# An antibody Fv against TatB, side chain by side chain

Our target was preprotein translocase subunit TatB from Candidatus Portnoybacteria, possibly just one domain of it: MPKNHVDTRGLPCPEPVLRVMEKIRTADDLAEIVVLVDANREGPKENTKRTAAALGWQAKSISVEEEKEEEEYFKIVFEKIKPE

We began with this antibody Fv: VH: EVQLLESGGGLVQPGGSLRLSCAASGFTVSTYNMSWVRQAPGKGLEWVSSISRKFNYAYYADSVKGRFTISRDNSKNTLYLQMNSLRAEDTAVYYCARGRSPKGPALGSLAVWGQGTTVTVSS VL: QAVLTQPASLSASPGASASLTCTLRSGINVGGNTIYWYQQKPGSPPQYLLRYLSDSRKQQGSGVPSRFSGSKDASANAGILLISGLQSEDEADYYCMIIYDDDQVFGGGTKLTVL

Structure prediction before any mutation:
């Protein structure tokens, strides 16, 4: 997994949120953080977005992805909210 | 060819224990999300438990939490369901099922099913 | 109040179409939930048919004929399994399923009779 990627697919609540929080805690403010979450329900995506926003990171993009022969997932790219 | 074969069912008294086995062939059990689903006589399907390929997280239906334990033994390529404190309402055919692909949500498509093993809990 | 509600039975003629509904409980929006469908014939284990999230995000199970398809009716808060060109071998029990929180939740099933 690339250094700034967090794969939370297949993890139970609240593990996705905890892993995103830890990645954000150690992230370079100029970096992007890529988070993968399950797309077969809304909770993982919404909880991840809410958590990142509370820590000063916003979703730059959200895409629905599919790896070969695999169920769809959300790929969320987060970036630090600029102070100005 | 991909196959799942359940065993270990039988007649047991309330409060008793059984361990169900699901022998896998044609794939490596540790690389897939695996599930147990049961069906009481004349009733519908009820999810019981799942174990994720990532980090071996176990999920349980509320009706079995604290009584059932899902696990797998990778050296035997076998999934298990340890059932303790059995009740009459646990009477069912128990199916082992595999997720569709090695990557994906722990709870999702159940693409491969075994033939089932019957558990009867009766005084 | 059940998480998923399916009619207990449905009858249709050979060659016709059957539309099987799977209604989600109030408070669970069908639009954000993938609907999984399974077929079970008497004496056999279930078989995976397909999943449907949207027209661009759906998947047919291996070997499942194209006459089986998924859709949603947002106004009824329901997933739909459409079986066209009904054949006698389509007579079976049909279950929908969703992931609700960290549970796999099945509907009660619909018995389809092909007369």
């Amino acid at each position: 997994m690339p250094k700034n990627h967090v794969d939370t697919r297949g993890l139970p609540c609240p593990e996705p949120v905890l892993r995103v929080m830890e990645k954000i805690r150690t992230a370079d403010d100029l970096a992007e953080i890529v988070v993968l979450v399950d797309a077969n329900r809304e909770g993982p995506k919404e909880n991840t977005k809410r958590t990142a926003a509370a820590l000063g990171w916003q979703a730059k993009s959200i895409s629905v992805e599919e790896e070969k022969e695999e169920e769809e997932y959300f790929k969320i790219v987060f970036e630090k909210i600029k102070p100005e | 060819e991909v196959q799942l074969l359940e065993s270990g069912g039988g007649l047991v008294q309330p409060g008793g224990s059984l361990r169900l086995s699901c022998a896998a062939s044609g794939f490596t059990v540790s690389t897939y999300n695996m599930s147990w689903v049961r069906q009481a006589p004349g009733k519908g399907l009820e999810w019981v438990s799942s174990i994720s390929r990532k980090f071996n997280y176990a999920y349980y239906a509320d009706s079995v939490k604290g009584r059932f334990t899902i696990s797998r033994d990778n050296s035997k390529n076998t999934l298990y369901l340890q059932m303790n404190s059995l009740r009459a309402e646990d009477t069912a055919v128990y199916y082992c099922a595999r997720g569709r692909s090695p990557k994906g949500p722990a709870l999702g498509s159940l693409a491969v099913w075994g033939q089932g093993t019957t558990v009867t809990v009766s005084s | 109040q059940a998480v998923l509600t399916q009619p207990a039975s449905l009858s249709a003629s050979p060659g016709a179409s059957a539309s099987l509904t799977c209604t989600l409980r109030s408070g669970i929006n069908v639009g954000g939930n993938t609907i999984y469908w399974y077929q079970q014939k008497p004496g056999s284990p279930p078989q995976y048919l397909l999943r449907y999230l949207s027209d661009s995000r759906k998947q047919q199970g291996s070997g499942v004929p194209s006459r089986f398809s998924g859709s949603k009716d947002a106004s009824a808060n329901a997933g739909i399994l459409l079986i066209s060109g009904l054949q006698s071998e389509d007579e079976a029990d049909y279950y929908c399923m969703i992931i609700y929180d960290d549970d796999q939740v099945f509907g009660g099933g619909t018995k389809l009779t092909v007369l």

The site ran from the target's D7 through a loop containing G10 and P12 to helical E15 and R19. It also took in D38 to E42, and V64 with the glutamate-rich loop ending at E72.

I'll mark antibody residues HC or LC, for heavy or light chain, and leave target residues unmarked, numbering each chain sequentially. Every structure and every change in binding was predicted by computation, and none was measured.

## The loops facing E69, P12 and N40

The first step was HC R100→S / HC K103→G. The arginine had hydrogen-bonded to the E69 backbone, while the lysine had paired with E67 and rested against E70. The calculation was indifferent, so the starting design remained the current lead. Those contacts all but vanished, and the LC K58 backbone gained a hydrogen bond to E72. Apparently neither long, basic side chain was essential.

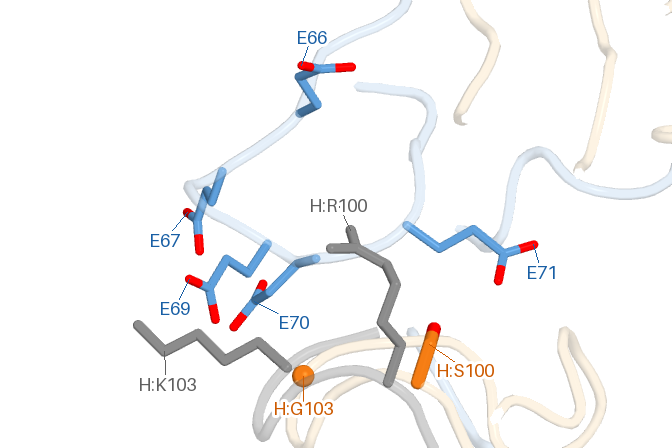
HC R100→S / HC K103→G near target E67, E69 and E70, with old side chains gray, new ones orange and target residues blue. Dashes in these pictures mark polar contacts in a single prediction; the text follows the consensus of the predictions, so the two can differ.

Next came HC Y57→D / LC T34→L. The tyrosine had covered L11, P12 and E15, hydrogen-bonding to the last, and the threonine had lain against N40, bonded backbone to backbone. This pair was strongly disfavored, and no reliable pose emerged. Aspartate beside E15 might be repelled, or leucine might crowd N40.

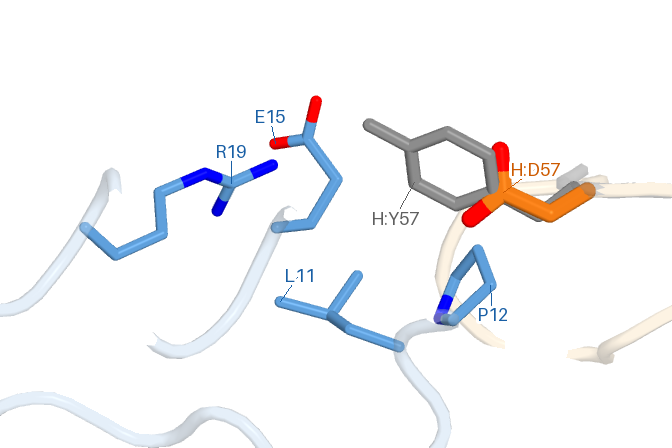
HC Y57→D with target L11, P12, E15 and R19.

In LC G32→A / LC D102→F, the glycine had only grazed N40, R41 and E42. The aspartate had touched P12, hydrogen-bonded to the C13 backbone and formed a salt bridge with R41. The calculation heavily disfavored the result and could not place it confidently. Phenylalanine can make neither polar interaction, a plausible cost, though the alanine may have contributed.

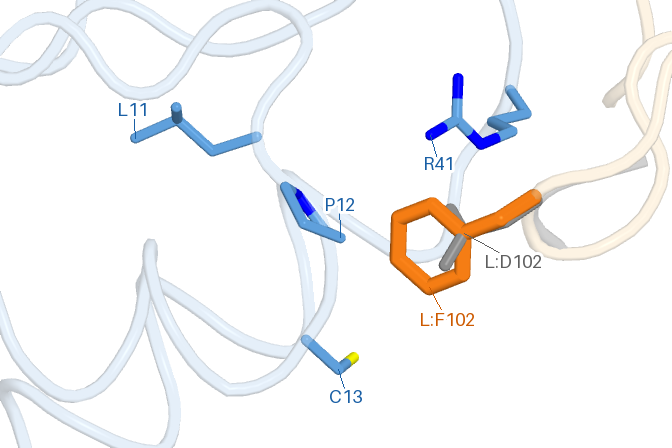
LC D102→F with target P12, C13 and R41.

LC R51→W / LC D102→E changed that same partner of P12, C13 and R41, along with a framework arginine that had touched E71 and paired with E72. Predicted binding stayed about level. Tryptophan lay against E72, and glutamate kept the P12 and C13 contacts without the salt bridge. Elsewhere, hydrogen bonds to E15 and V64 disappeared, but LC R57 paired with E72, perhaps compensating.

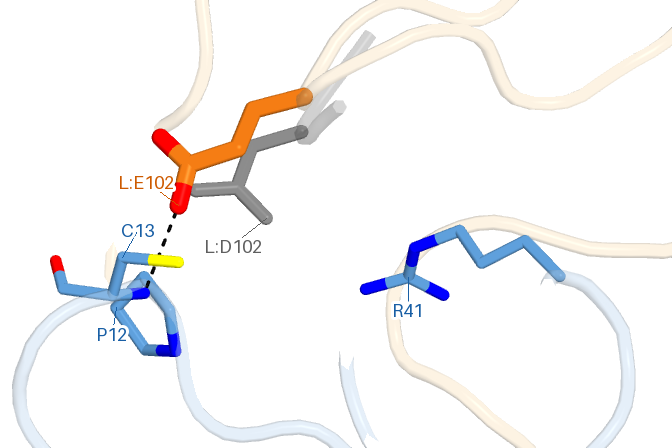
LC D102→E with target P12, C13 and R41.

Then LC G32→A / LC R51→K combined the glycine near N40 to E42 with the arginine at E71 and E72. It was disfavored, with no dependable structure to inspect. Since lysine preserves the charge and tryptophan had been tolerated there, I suspected the alanine, although no step tested it alone.

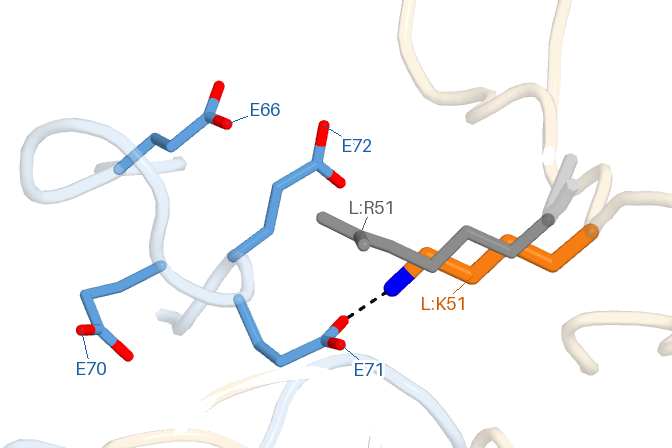
LC R51→K with target E66, E70, E71 and E72.

## The surface around D38, N40 and E71

Consider HC A106→Y / LC Y36→H. The alanine had sat against G10, and the tyrosine had hydrogen-bonded to both N40 and E71 while leaning on the latter. This step was sharply disfavored, and its pose was uncertain. A ring may have been too large beside G10, and histidine may have been too short to link both partners.

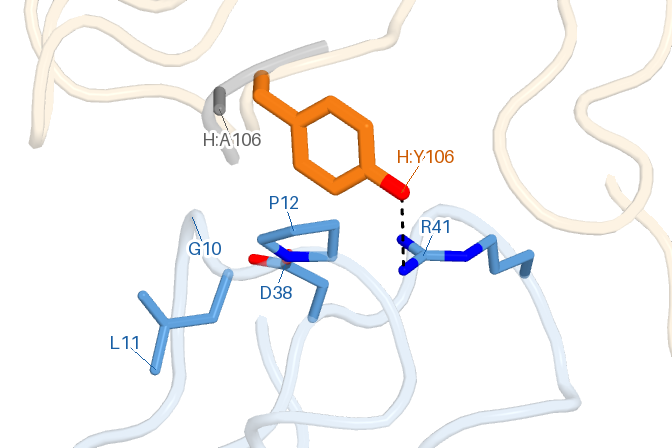
HC A106→Y with target G10, P12, D38 and R41.

HC R100→S / HC P105→Y replaced the arginine bonded to E69 and a proline nestled against D38, N40 and E71. The calculation had no real preference. Serine made no lasting contact, while tyrosine kept the proline's neighbors and hydrogen-bonded to the A39 and E72 backbones. LC R57 moved its hydrogen bond from V64 to A39. Notice that new bonds did not ensure better predicted binding.

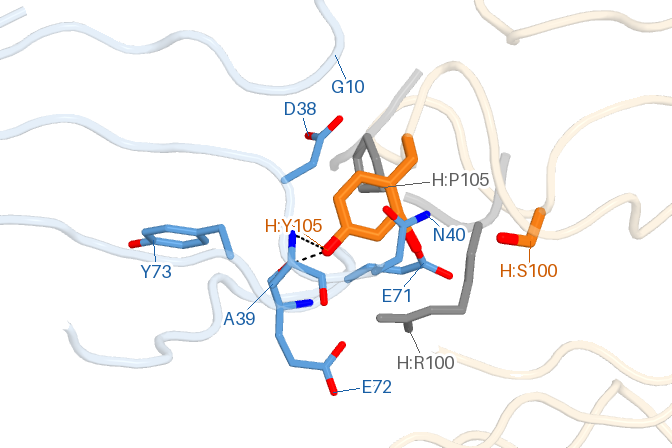
HC R100→S / HC P105→Y with target D38, A39, N40, E71 and E72.

With LC Y36→R / LC I99→V, we returned to the tyrosine linking N40 and E71, alongside an isoleucine that had contacted N40 and R41. The variant was disfavored by a wide margin and gave no trustworthy pose. Both pairs lacking LC Y36 had fared badly, suggesting that its ring and hydroxyl mattered, though each carried another substitution.

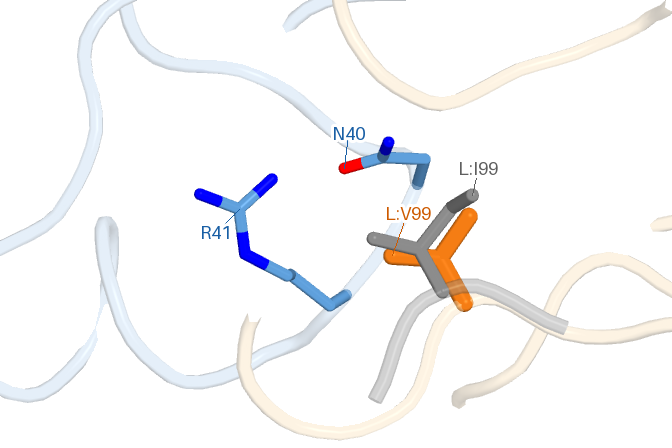
LC I99→V with target N40 and R41.

HC S109→N / LC R51→Y involved a serine that had scarcely reached E71 and the arginine at E71 and E72. It was neither favored nor disfavored. Asparagine stayed marginal, tyrosine rested on E71, and LC R57 exchanged its V64 hydrogen bond for a salt bridge with E72. Again, a neighbor may have covered for the missing charge.

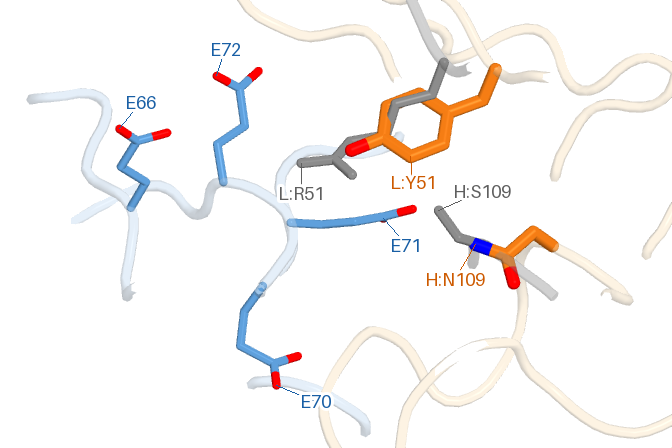
HC S109→N / LC R51→Y with target E66, E70, E71 and E72.

## The heavy chain along D7 to R19, and the light chain at R41

The following step was HC Y59→V / LC G32→I. The tyrosine had hydrogen-bonded to the G10 backbone and lain against P12, and the glycine had skirted N40 to E42. The calculation disfavored this pair, leaving its geometry unresolved. Valine lacks the reach and the hydroxyl, while isoleucine may have strained a loop suited to glycine.

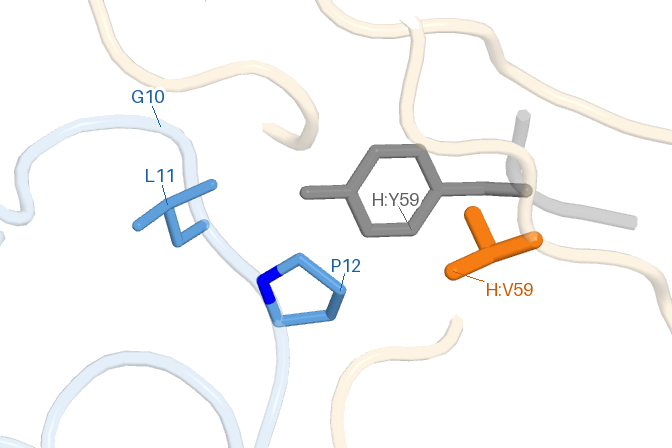
HC Y59→V with target G10, L11 and P12.

LC R51→K / LC D101→F altered the arginine at E71 and E72 and an aspartate whose backbone had bonded to R41. The prediction hardly moved. Lysine paired with E71, and phenylalanine kept the backbone bond, which seemingly needed no particular side chain. HC R100 and LC R57 gained salt bridges and LC G32 bonded to the E42 backbone, while hydrogen bonds to E15 and V64 were lost. Tolerance of lysine here strengthened my suspicion of LC G32→A.

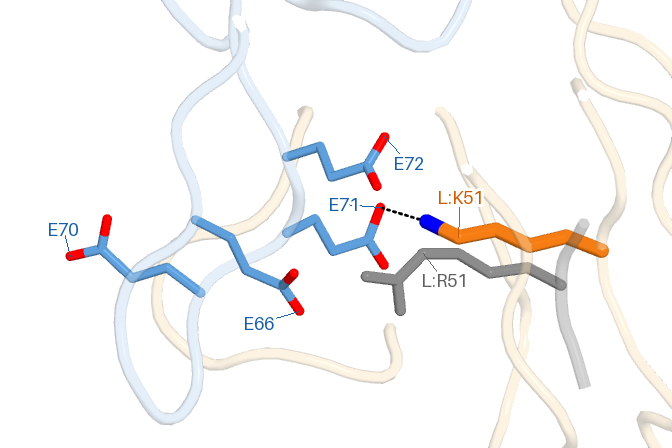
LC R51→K with target E66, E70, E71 and E72.

Now take HC S52→L / HC Y57→I. The serine had brushed G10, and the tyrosine had spanned L11, P12 and E15. The calculation rated this level with the current lead. Both new side chains met P12, and isoleucine also touched E15, without a hydrogen bond. Other bonds formed to E70 and A39 as ones to N40 and V64 broke. Nonpolar coverage of P12 may have been enough here.

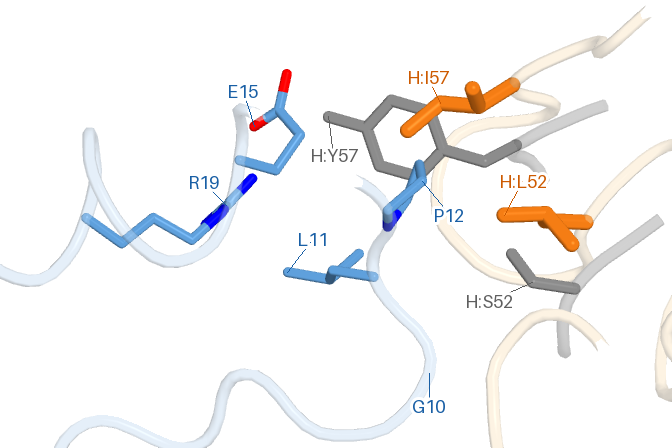
HC S52→L / HC Y57→I with target G10, L11, P12 and E15.

In HC K54→R / LC I99→F, the lysine had formed a salt bridge with D7, and the isoleucine had touched N40 and R41. This step was favored and became the current lead. Arginine kept the bridge, lay along D7 and hydrogen-bonded to its backbone, while phenylalanine rested on N40. HC G104 also gained a backbone bond to E70, and HC P105 met R9. Arginine's broader hydrogen-bonding group may have helped, but so might the ring.

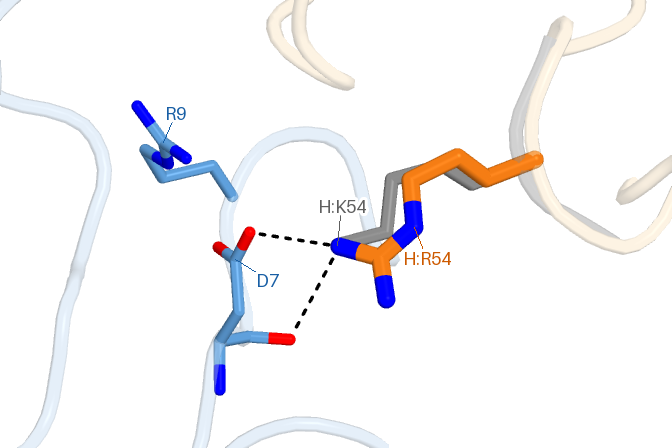
HC K54→R with target D7 and R9.

On that background came HC F55→E / HC A106→S. The phenylalanine had lain against L11 and R19, and the alanine by now only skimmed R9, G10 and D38. The calculation strongly favored the pair, and both were carried forward. Glutamate formed a salt bridge with R19, serine hydrogen-bonded to D38 and touched E71, and HC R54 settled against L11. Each substitution gave a charged target residue a polar partner, a likely benefit that I could not apportion.

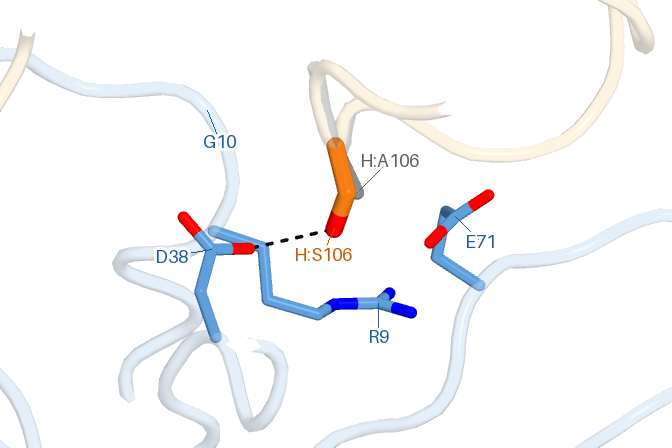
HC A106→S with target R9, G10, D38 and E71.

## The third loops and the light-chain rim

HC P105→R / LC F99→G changed the proline resting on R9 and the ring resting on N40. It was heavily disfavored. Arginine reached D7 and E70 with salt bridges but pressed against the positive R9, while glycine left N40 and scarcely met R41. Repulsion, lost packing or both probably outweighed the new bridges.

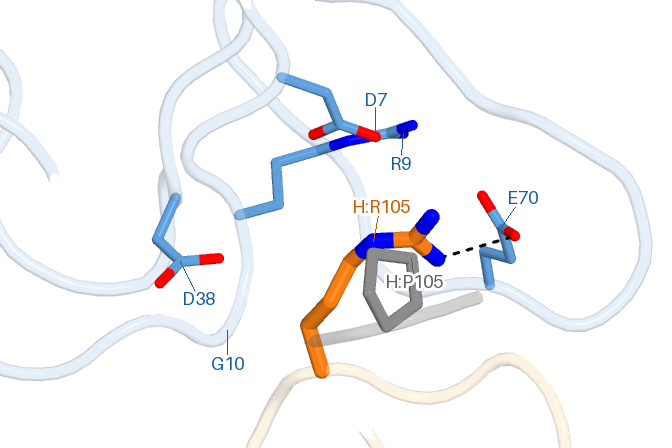
HC P105→R with target D7, R9 and E70.

Next was HC Y59→H / HC L107→R. The tyrosine had engaged G10 and P12, and the leucine's backbone had hydrogen-bonded to N40. Here the calculation strongly disfavored the change. Histidine held no stable contact, the N40 bond disappeared, and arginine sat near the like-charged R41. Either substitution could have accounted for the decline.

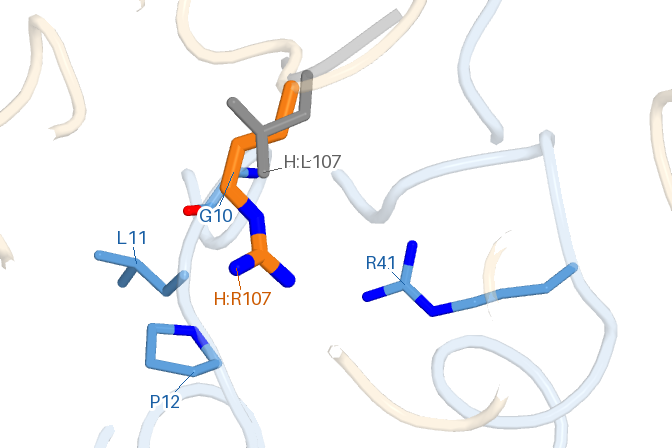
HC L107→R with target G10, P12 and R41.

In LC R57→S / LC D101→G, the arginine had touched V64 and E72 and hydrogen-bonded to the V64 backbone, and the aspartate had held R41 through its own backbone. The pair was favored, giving a new current lead. Serine only grazed V64, E66 and E72, glycine preserved the R41 bond, and LC Y36 gained packing against N40. These contacts did not clearly explain the improvement.

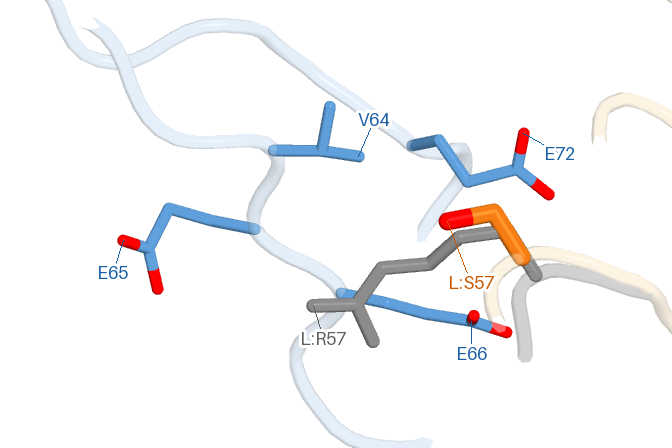
LC R57→S with target V64, E66 and E72.

HC S52→A / LC D102→N replaced the serine brushing G10 and the aspartate engaging P12, C13 and R41. The calculation saw little difference, so the current lead stood. Alanine remained peripheral, while asparagine touched P12 and C13 and kept the hydrogen bond to the C13 backbone. LC S57 gained a bond to E72. As with glutamate earlier, the R41 salt bridge seemed dispensable when the C13 bond survived.

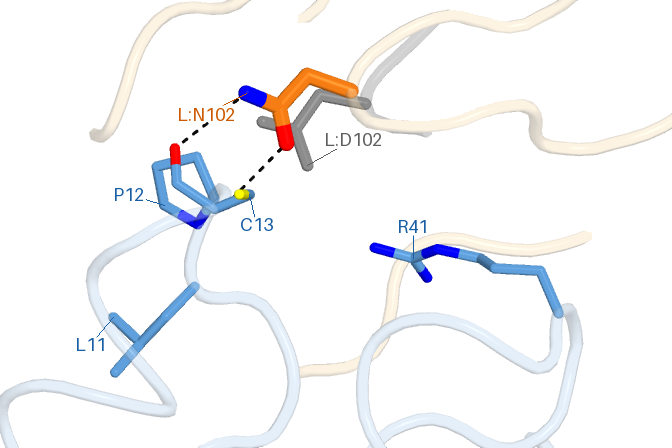
LC D102→N with target P12, C13 and R41.

## The interface as a whole

The best design carried HC K54→R / HC F55→E / HC A106→S and LC R57→S / LC I99→F / LC D101→G. The calculation strongly favored it over the start and modelled its interface confidently.

Its sequence was: VH: EVQLLESGGGLVQPGGSLRLSCAASGFTVSTYNMSWVRQAPGKGLEWVSSISRRENYAYYADSVKGRFTISRDNSKNTLYLQMNSLRAEDTAVYYCARGRSPKGPSLGSLAVWGQGTTVTVSS VL: QAVLTQPASLSASPGASASLTCTLRSGINVGGNTIYWYQQKPGSPPQYLLRYLSDSSKQQGSGVPSRFSGSKDASANAGILLISGLQSEDEADYYCMIFYGDDQVFGGGTKLTVL

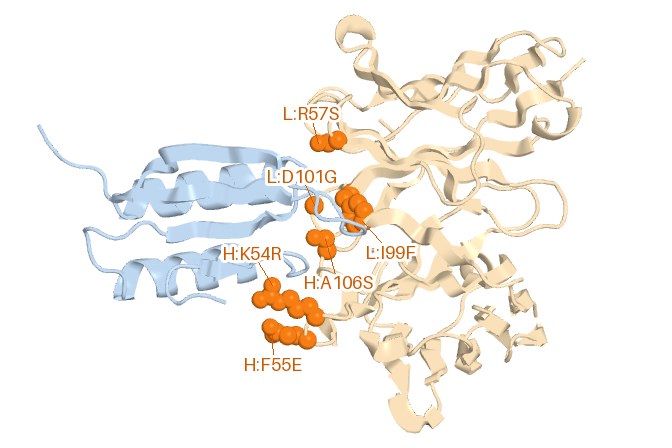
The final complex, with the target pale blue, the binder pale orange and side chains differing from the start as orange spheres.

So what did this target want? Remembering that substitutions always came in pairs, the predictions favored locally matched polar groups: arginine at HC 54 for D7, glutamate at HC 55 for R19, and a small hydroxyl at HC 106 for D38. They also favored keeping HC Y59 against G10 and P12, LC Y36 between N40 and E71, a large nonpolar residue at LC 99, and a hydrogen-bonding partner for C13 at LC 102.

Backbone bonds from LC T34 and HC L107 held N40, and one from LC 101 held R41 with every residue tried there. HC 100 and LC 51 were accommodating, and LC 57 did not need a long, basic side chain.

The predictions argued against pairs that enlarged LC G32, put bulk at HC 106, or placed an acid at HC 57, where tyrosine or isoleucine served. And despite the site's many glutamates, they disfavored designs that brought a new positive charge close to R9 or R41.